# Shaping a minibinder around a loop tyrosine

A tyrosine sits in a loop of the target, a TNase-like domain-containing protein from the Patescibacteria group. Together with its hydrophobic neighbours and a second loop rich in lysine and arginine, it faces the helices of a 69-residue minibinder.

Target sequence: MTKSKYSQLPKLPKNFLTAGLTLFTLIIGFFGGSFYNQQKQSSLTTSGTVTRIIDADNIELDNKQSVRLYAVSCQEKGEKLSQETIDYLTQIALTQKVTLDYQPIYTKDSYGRTLAYVFINGQHLNEQLIRQGFCEVAIYKKRAKLKYQDQLLEAQDQAKSDKLGKWK

Starting binder: DLNEKFDVIVDGEIIAVSGRQLEEASTENLVPLLFKLDDYLNRPGEKDKEVEKLFAVVEAILLERYAQQ

Predicted complex (target, then binder):
Amino acid sequence: MTKSKYSQLPKLPKNFLTAGLTLFTLIIGFFGGSFYNQQKQSSLTTSGTVTRIIDADNIELDNKQSVRLYAVSCQEKGEKLSQETIDYLTQIALTQKVTLDYQPIYTKDSYGRTLAYVFINGQHLNEQLIRQGFCEVAIYKKRAKLKYQDQLLEAQDQAKSDKLGKWK
Amino acid sequence: DLNEKFDVIVDGEIIAVSGRQLEEASTENLVPLLFKLDDYLNRPGEKDKEVEKLFAVVEAILLERYAQQ
């Protein structure tokens, strides 16, 4: 019975038998650059000044680090709110000093970009994008609860009630 | 459970690991595994429950390590 699950698979080259071992080896070897960057940045960035708005959910700090706003799902370039969101970020965040807070373990994306909750003068920027109706709360299936989940969902409910942005 | 075994296929790759191997694996090896499983689980459609359980174990290990820093 158990053998039939694997005996029905097409024959693969000998590299397939090492796929499980290669997965561990590839994780070690393939993530050499990622591990290097992770160990090089053993302490997380805690603050910086916004020097550029990259797109609706992505900013650049004065240390040249790209910061993706965690827990938001914003419209892509070419969708009707994308430029309005960028204009809003430009107005409230460009040149401002920010502080960063983190969701445990989810501090970098798969490309090594910083994922953060961003604060300007104590105001939660990720929440503000949601409250204006520019972005939705991003809930990832099966992940641990977001650090600010209730706050972000309430902001989304208020944006819907006030018919702001995408909720018009 | 250290003796629990996972034997799943994700994106055509076989992932065969035990709870002991996961507990002993470095954070640097577990993080890419976490994201691979997460990507699969966030697609539309019905998902393999064994993959869901593997994700939960990997995430729990990483959260525990994060809390101890």

All structures here are computed, and every effect on binding comes from calculation rather than experiment. Each design changes the parent, meaning the best binder so far, and is compared with it.

## The faces of binder helices 2 and 3

Design 1. What follows from L41F in helix 2 together with Y66A in helix 3?

Prediction: affinity falls. In the parent, binder Leu41 lies against target Lys142, and binder Tyr66 covers target Pro104 and Ile105. Alanine gives up that ring and phenylalanine adds bulk, but the variant cannot be placed reliably and either change could be responsible.

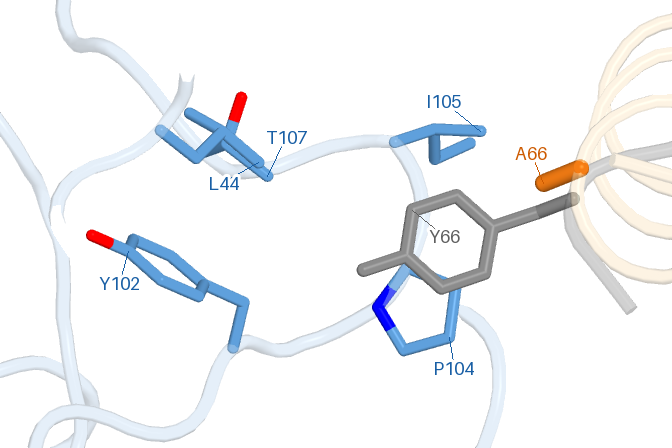
Y66A near target Pro104, Ile105 and Thr107, with the old side chain gray, the new one orange and target residues blue. Only one of the repeated predictions is pictured each time, with dashes for its possible hydrogen bonds; the description keeps to bonds found in a majority of the models.

Design 2. How does P32F, in helix 2, affect the binder?

Prediction: affinity falls here too. Binder Pro32 rests against target Phe31. Two aromatic rings can pair well, but no dependable pose emerges, so the space may suit only a compact residue.

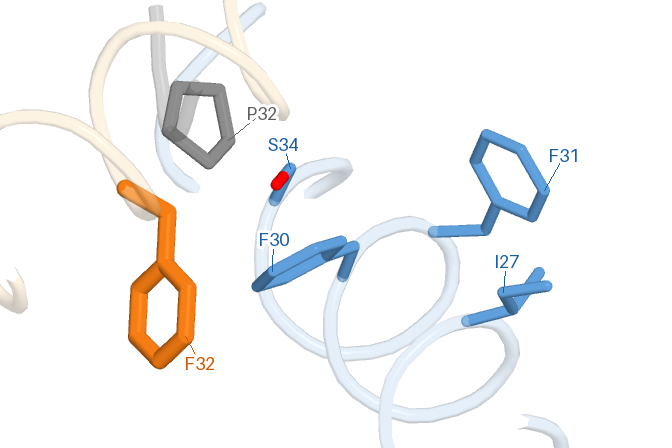
P32F beside target Ile27, Phe30 and Phe31.

Design 3. What happens with E59I in helix 3?

Prediction: affinity drops sharply. Binder Glu59 hydrogen-bonds to target Tyr106 and the backbone of Ala144, and also touches Arg143. Isoleucine's side chain can form neither bond, which probably explains why the docking becomes uncertain.

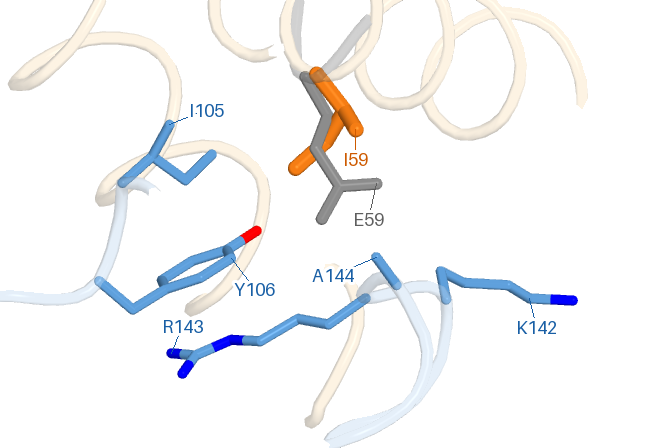
E59I laid onto the parent's pose, among target Tyr106, Arg143 and Ala144.

Design 4. What comes of combining P32W with L63H?

Prediction: a large fall in affinity. Tryptophan is bulkier still than phenylalanine at the position facing target Phe31, while polar histidine replaces a leucine that meets target Pro104 and Ile105. Both are plausible liabilities, and there is no trustworthy pose to separate them.

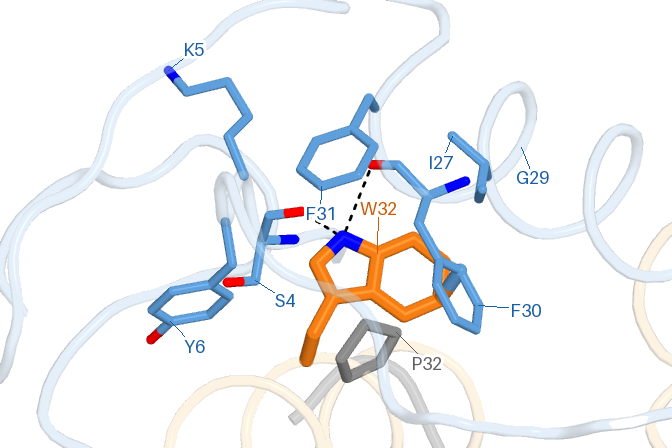
P32W near target Ile27, Phe30 and Phe31.

Design 5. How does Y66R fare, late in helix 3?

Prediction: affinity falls steeply. Binder Tyr66 offers a flat ring to the nonpolar target pair Pro104 and Ile105. Flexible, charged arginine is presumably a poor substitute, and the binder's placement becomes doubtful.

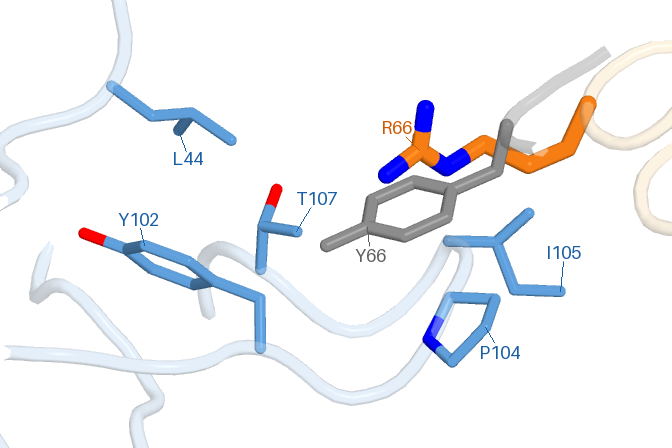
Y66R near target Pro104, Ile105 and Thr107.

Design 6. What does N42G do at the end of helix 2?

Prediction: affinity falls. Binder Asn42 hydrogen-bonds to the backbone of target Lys141. Glycine removes the amide side chain and makes the chain more flexible, and either may account for the unresolved pose.

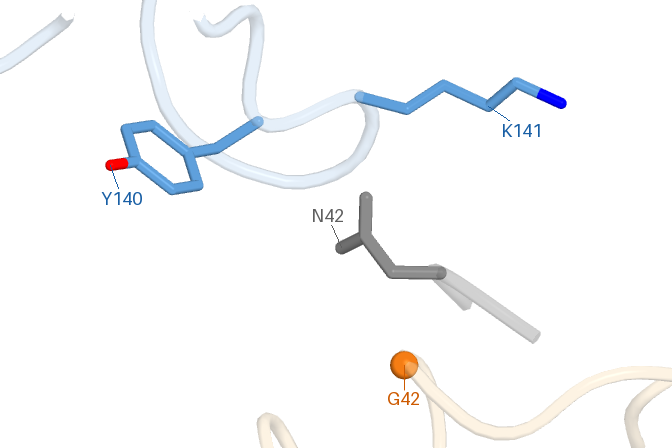
N42G next to target Tyr140 and Lys141.

Design 7. What is the effect of L62F in helix 3?

Prediction: affinity falls a long way. Binder Leu62 nestles against target Ile105. Phenylalanine is also hydrophobic, yet no convincing complex forms in the model, suggesting that shape matters here.

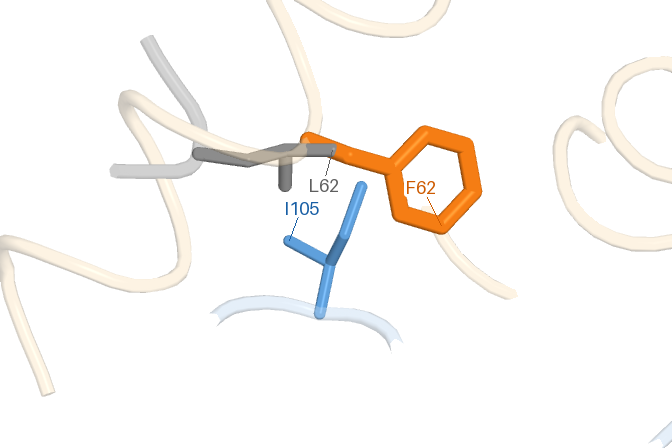
L62F beside target Ile105.

## The start of binder helix 2 and strand 2

Design 8. What happens when E28P and N29D are made together?

Prediction: affinity rises, and this design becomes the parent. Binder Glu28 touches target Phe35, whereas Pro28 has no lasting partner. Binder Asn29 only grazes the target, whereas Asp29 meets target Ile28. The pose shifts, bringing binder Leu33 against target Phe24 and binder Lys36 against target Ile27. Proline and aspartate both suit the start of a helix, which may help, but neither is tested alone.

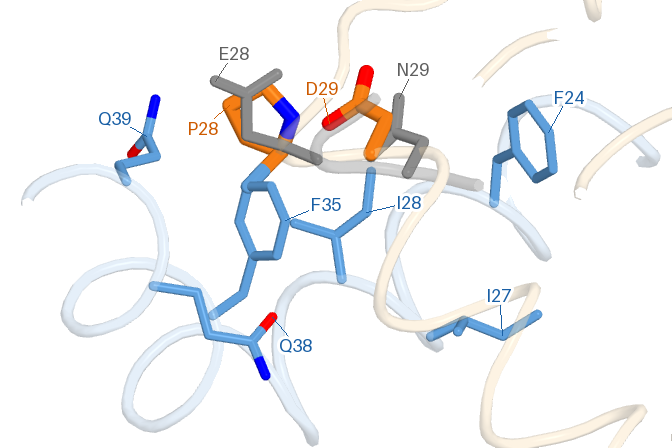
E28P and N29D near target Phe24, Ile27, Ile28 and Phe35.

Design 9. What does V17I do in strand 2?

Prediction: affinity is essentially unchanged, so the parent stays. Binder Val17 has no consistent contact in this parent. The larger isoleucine reaches target Phe24, but binder Lys36 leaves target Ile27, and the two effects may cancel.

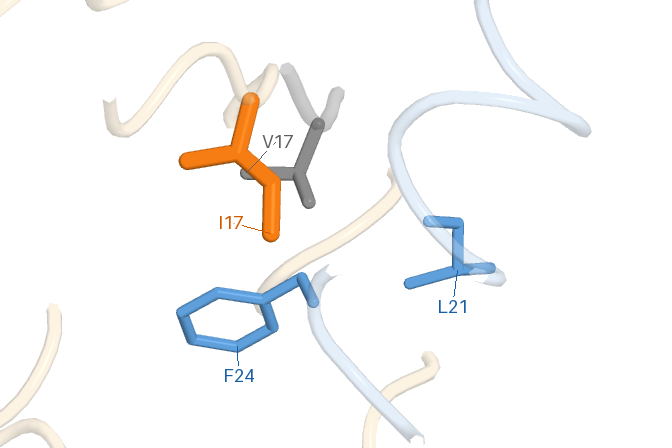
V17I near target Leu21 and Phe24.

## The middle of the helical face

Design 10. How do L34F in helix 2 and E50D in helix 3 fare together?

Prediction: affinity falls sharply. Binder Leu34 leans on target Tyr106, and binder Glu50 forms a salt bridge with target Lys5. A ring could crowd the tyrosine, and shorter aspartate could miss the lysine, but the pose is too uncertain to tell.

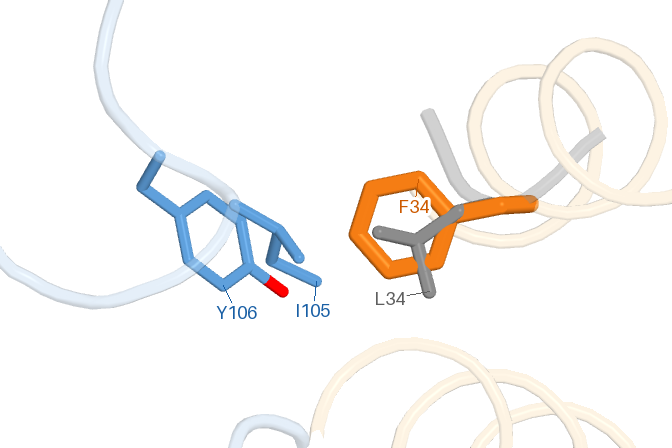
L34F beside target Ile105 and Tyr106.

Design 11. What results from L33M with L62A?

Prediction: the fall in affinity is large. Binder Leu33 contacts target Phe24 and Ile27, and binder Leu62 contacts target Ile105. Methionine is more flexible than leucine, and alanine probably leaves a gap. The model settles on no clear arrangement, and the cost cannot be divided between them.

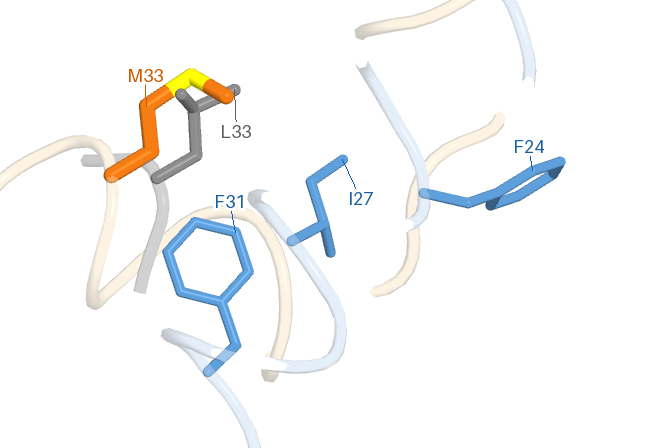
L33M near target Phe24, Ile27 and Phe31.

Design 12. What do F35N and E59D do in combination?

Prediction: affinity drops steeply, with no reliable pose. Binder Phe35 and Glu59 both meet target Tyr106. Asparagine gives up an aromatic surface, while aspartate keeps the charge but may be too short to bond with both Tyr106 and the Ala144 backbone. This fits the E59I result, although F35N could contribute as well.

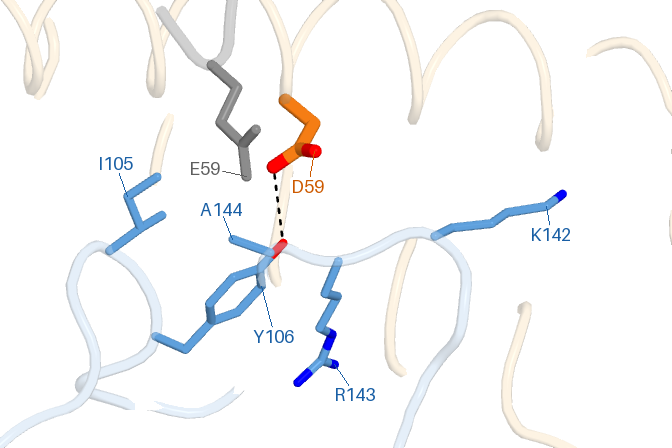
E59D among target Tyr106, Arg143 and Ala144.

Design 13. How does V31Y, in helix 2, turn out?

Prediction: affinity rises sharply, making this the new parent. Binder Val31 touches target Phe35. Tyrosine instead reaches target Ile105, lying against it and hydrogen-bonding to its backbone. A ring tipped with a hydroxyl can do both jobs, which apparently outweighs the lost contact between binder Lys36 and target Ile27.

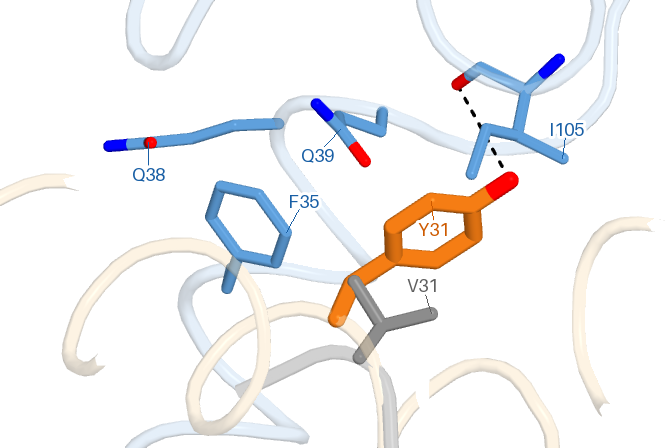
V31Y near target Phe35, Gln38, Gln39 and Ile105.

Design 14. What follows from D48E, in a loop, with F55L in helix 3?

Prediction: affinity falls heavily. Binder Phe55 spans target Lys142 and Arg143, whose long side chains offer nonpolar surface, but leucine only brushes Lys142. Binder Tyr31, Phe35 and Leu41 also lose their packing against target Ile105, Tyr106 and Lys142, respectively.

Binder Glu48 gains a salt bridge to target Lys5, where aspartate has no regular partner, and binder Phe35 now meets target Ser110. These gains do not compensate. The missing ring is the likelier cause, though it is not isolated.

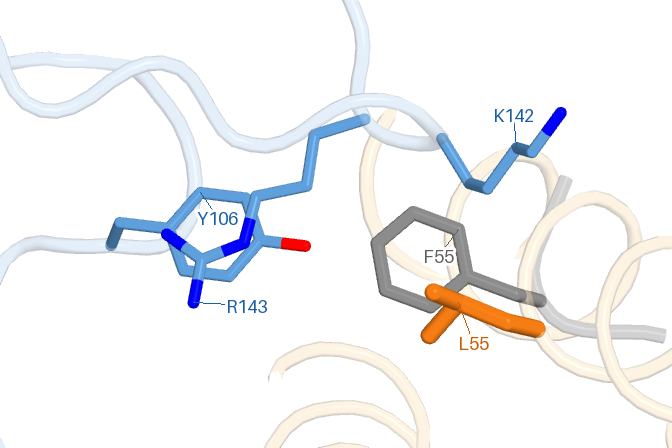
F55L beside target Tyr106, Lys142 and Arg143.

## Binder strand 2 and the ends of the helical face

Design 15. What happens with I14L in strand 2 plus E50D?

Prediction: affinity holds about level, and the parent is kept. Binder position 14 trades target Tyr6 for target Leu9, seemingly an even exchange. In this parent binder Glu50 has no stable target contact, and neither does aspartate, so the result does not settle its role in design 10.

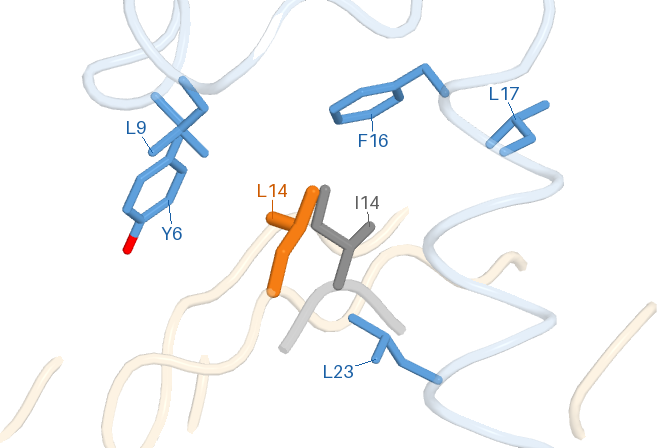
I14L near target Tyr6 and Leu9.

Design 16. What comes of L41I with N42Q at the end of helix 2?

Prediction: affinity rises, and both changes are carried forward. Binder Ile41 keeps leucine's contact with target Lys142, adds one with Lys141, and bonds to Lys141 through its own backbone. Binder Gln42, like asparagine, touches target Tyr140 and Lys141 and bonds to the Lys141 backbone. A closer hold on this loop may explain the gain, though neither change can claim it alone.

The pose also shifts. Binder Tyr31 switches its hydrogen bond from target Ile105 to target Gln41, binder Val17 and Asp29 leave target Phe24 and Ile28, and binder Lys47 approaches the like charge of target Lys141.

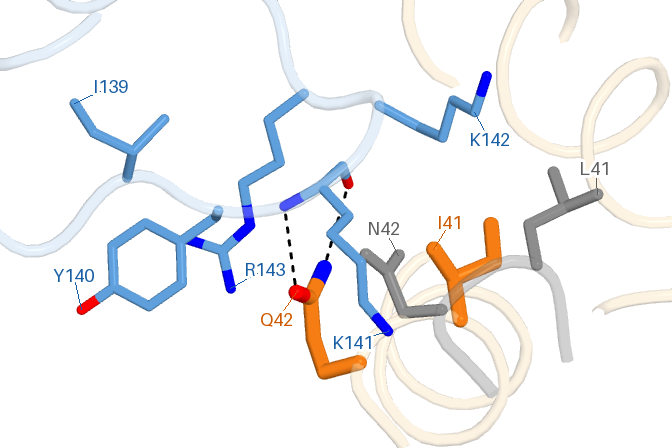
L41I and N42Q beside target Tyr140, Lys141 and Lys142.

Design 17. How does Y31F fare alongside L62V?

Prediction: affinity falls, so the parent stands. Binder Phe31 still meets target Ile105 and adds target Tyr36, but has no hydroxyl for the bond to target Gln41. Binder Val62 keeps contact with Ile105 using a smaller side chain. As the pose moves, binder Asp7 bonds to target Tyr6 and binder Leu34 leaves target Tyr106. Either change could underlie the loss.

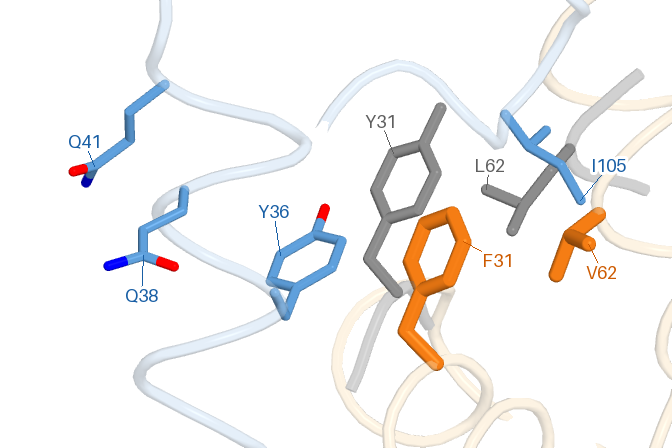
Y31F and L62V near target Tyr36, Gln41 and Ile105.

## What this target wants

The best binder is design 16, carrying E28P, N29D, V31Y, L41I and N42Q. Its interface is modelled with confidence, and its predicted affinity is far above that of the start.

Final binder: DLNEKFDVIVDGEIIAVSGRQLEEASTPDLYPLLFKLDDYIQRPGEKDKEVEKLFAVVEAILLERYAQQ

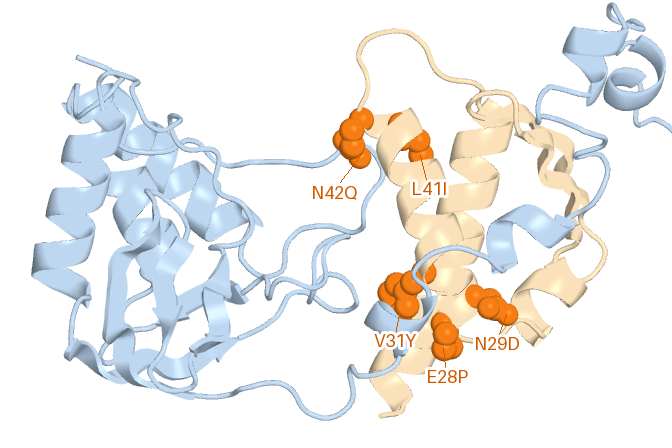
The final complex, with the target pale blue, the binder pale orange and the changed side chains as orange spheres.

Around target Pro104, Ile105 and Tyr106, the predictions favor a fitted hydrophobic surface made of binder Leu34, Leu62, Leu63 and Tyr66. They also favor tyrosine at binder position 31, where it supplies both a ring and a hydrogen bond. Binder Glu59 links target Tyr106 to the Ala144 backbone and appears to need a long, hydrogen-bonding side chain.

Along the target's basic loop, the favored binder has an aromatic ring at 55, an aliphatic residue at 41 and an amide at 42. Binder Asp38 and Glu52 form salt bridges with target Arg143 and Lys142, though neither is varied. Pro28 and Asp29 are favored as a pair at the start of binder helix 2.

The predictions argue against large aromatics at binder positions 32 and 62, a hydrophobic replacement for Glu59, arginine at 66 and glycine at 42. They show little reward for conservative changes in strand 2, or for a peripheral salt bridge gained while central packing is lost.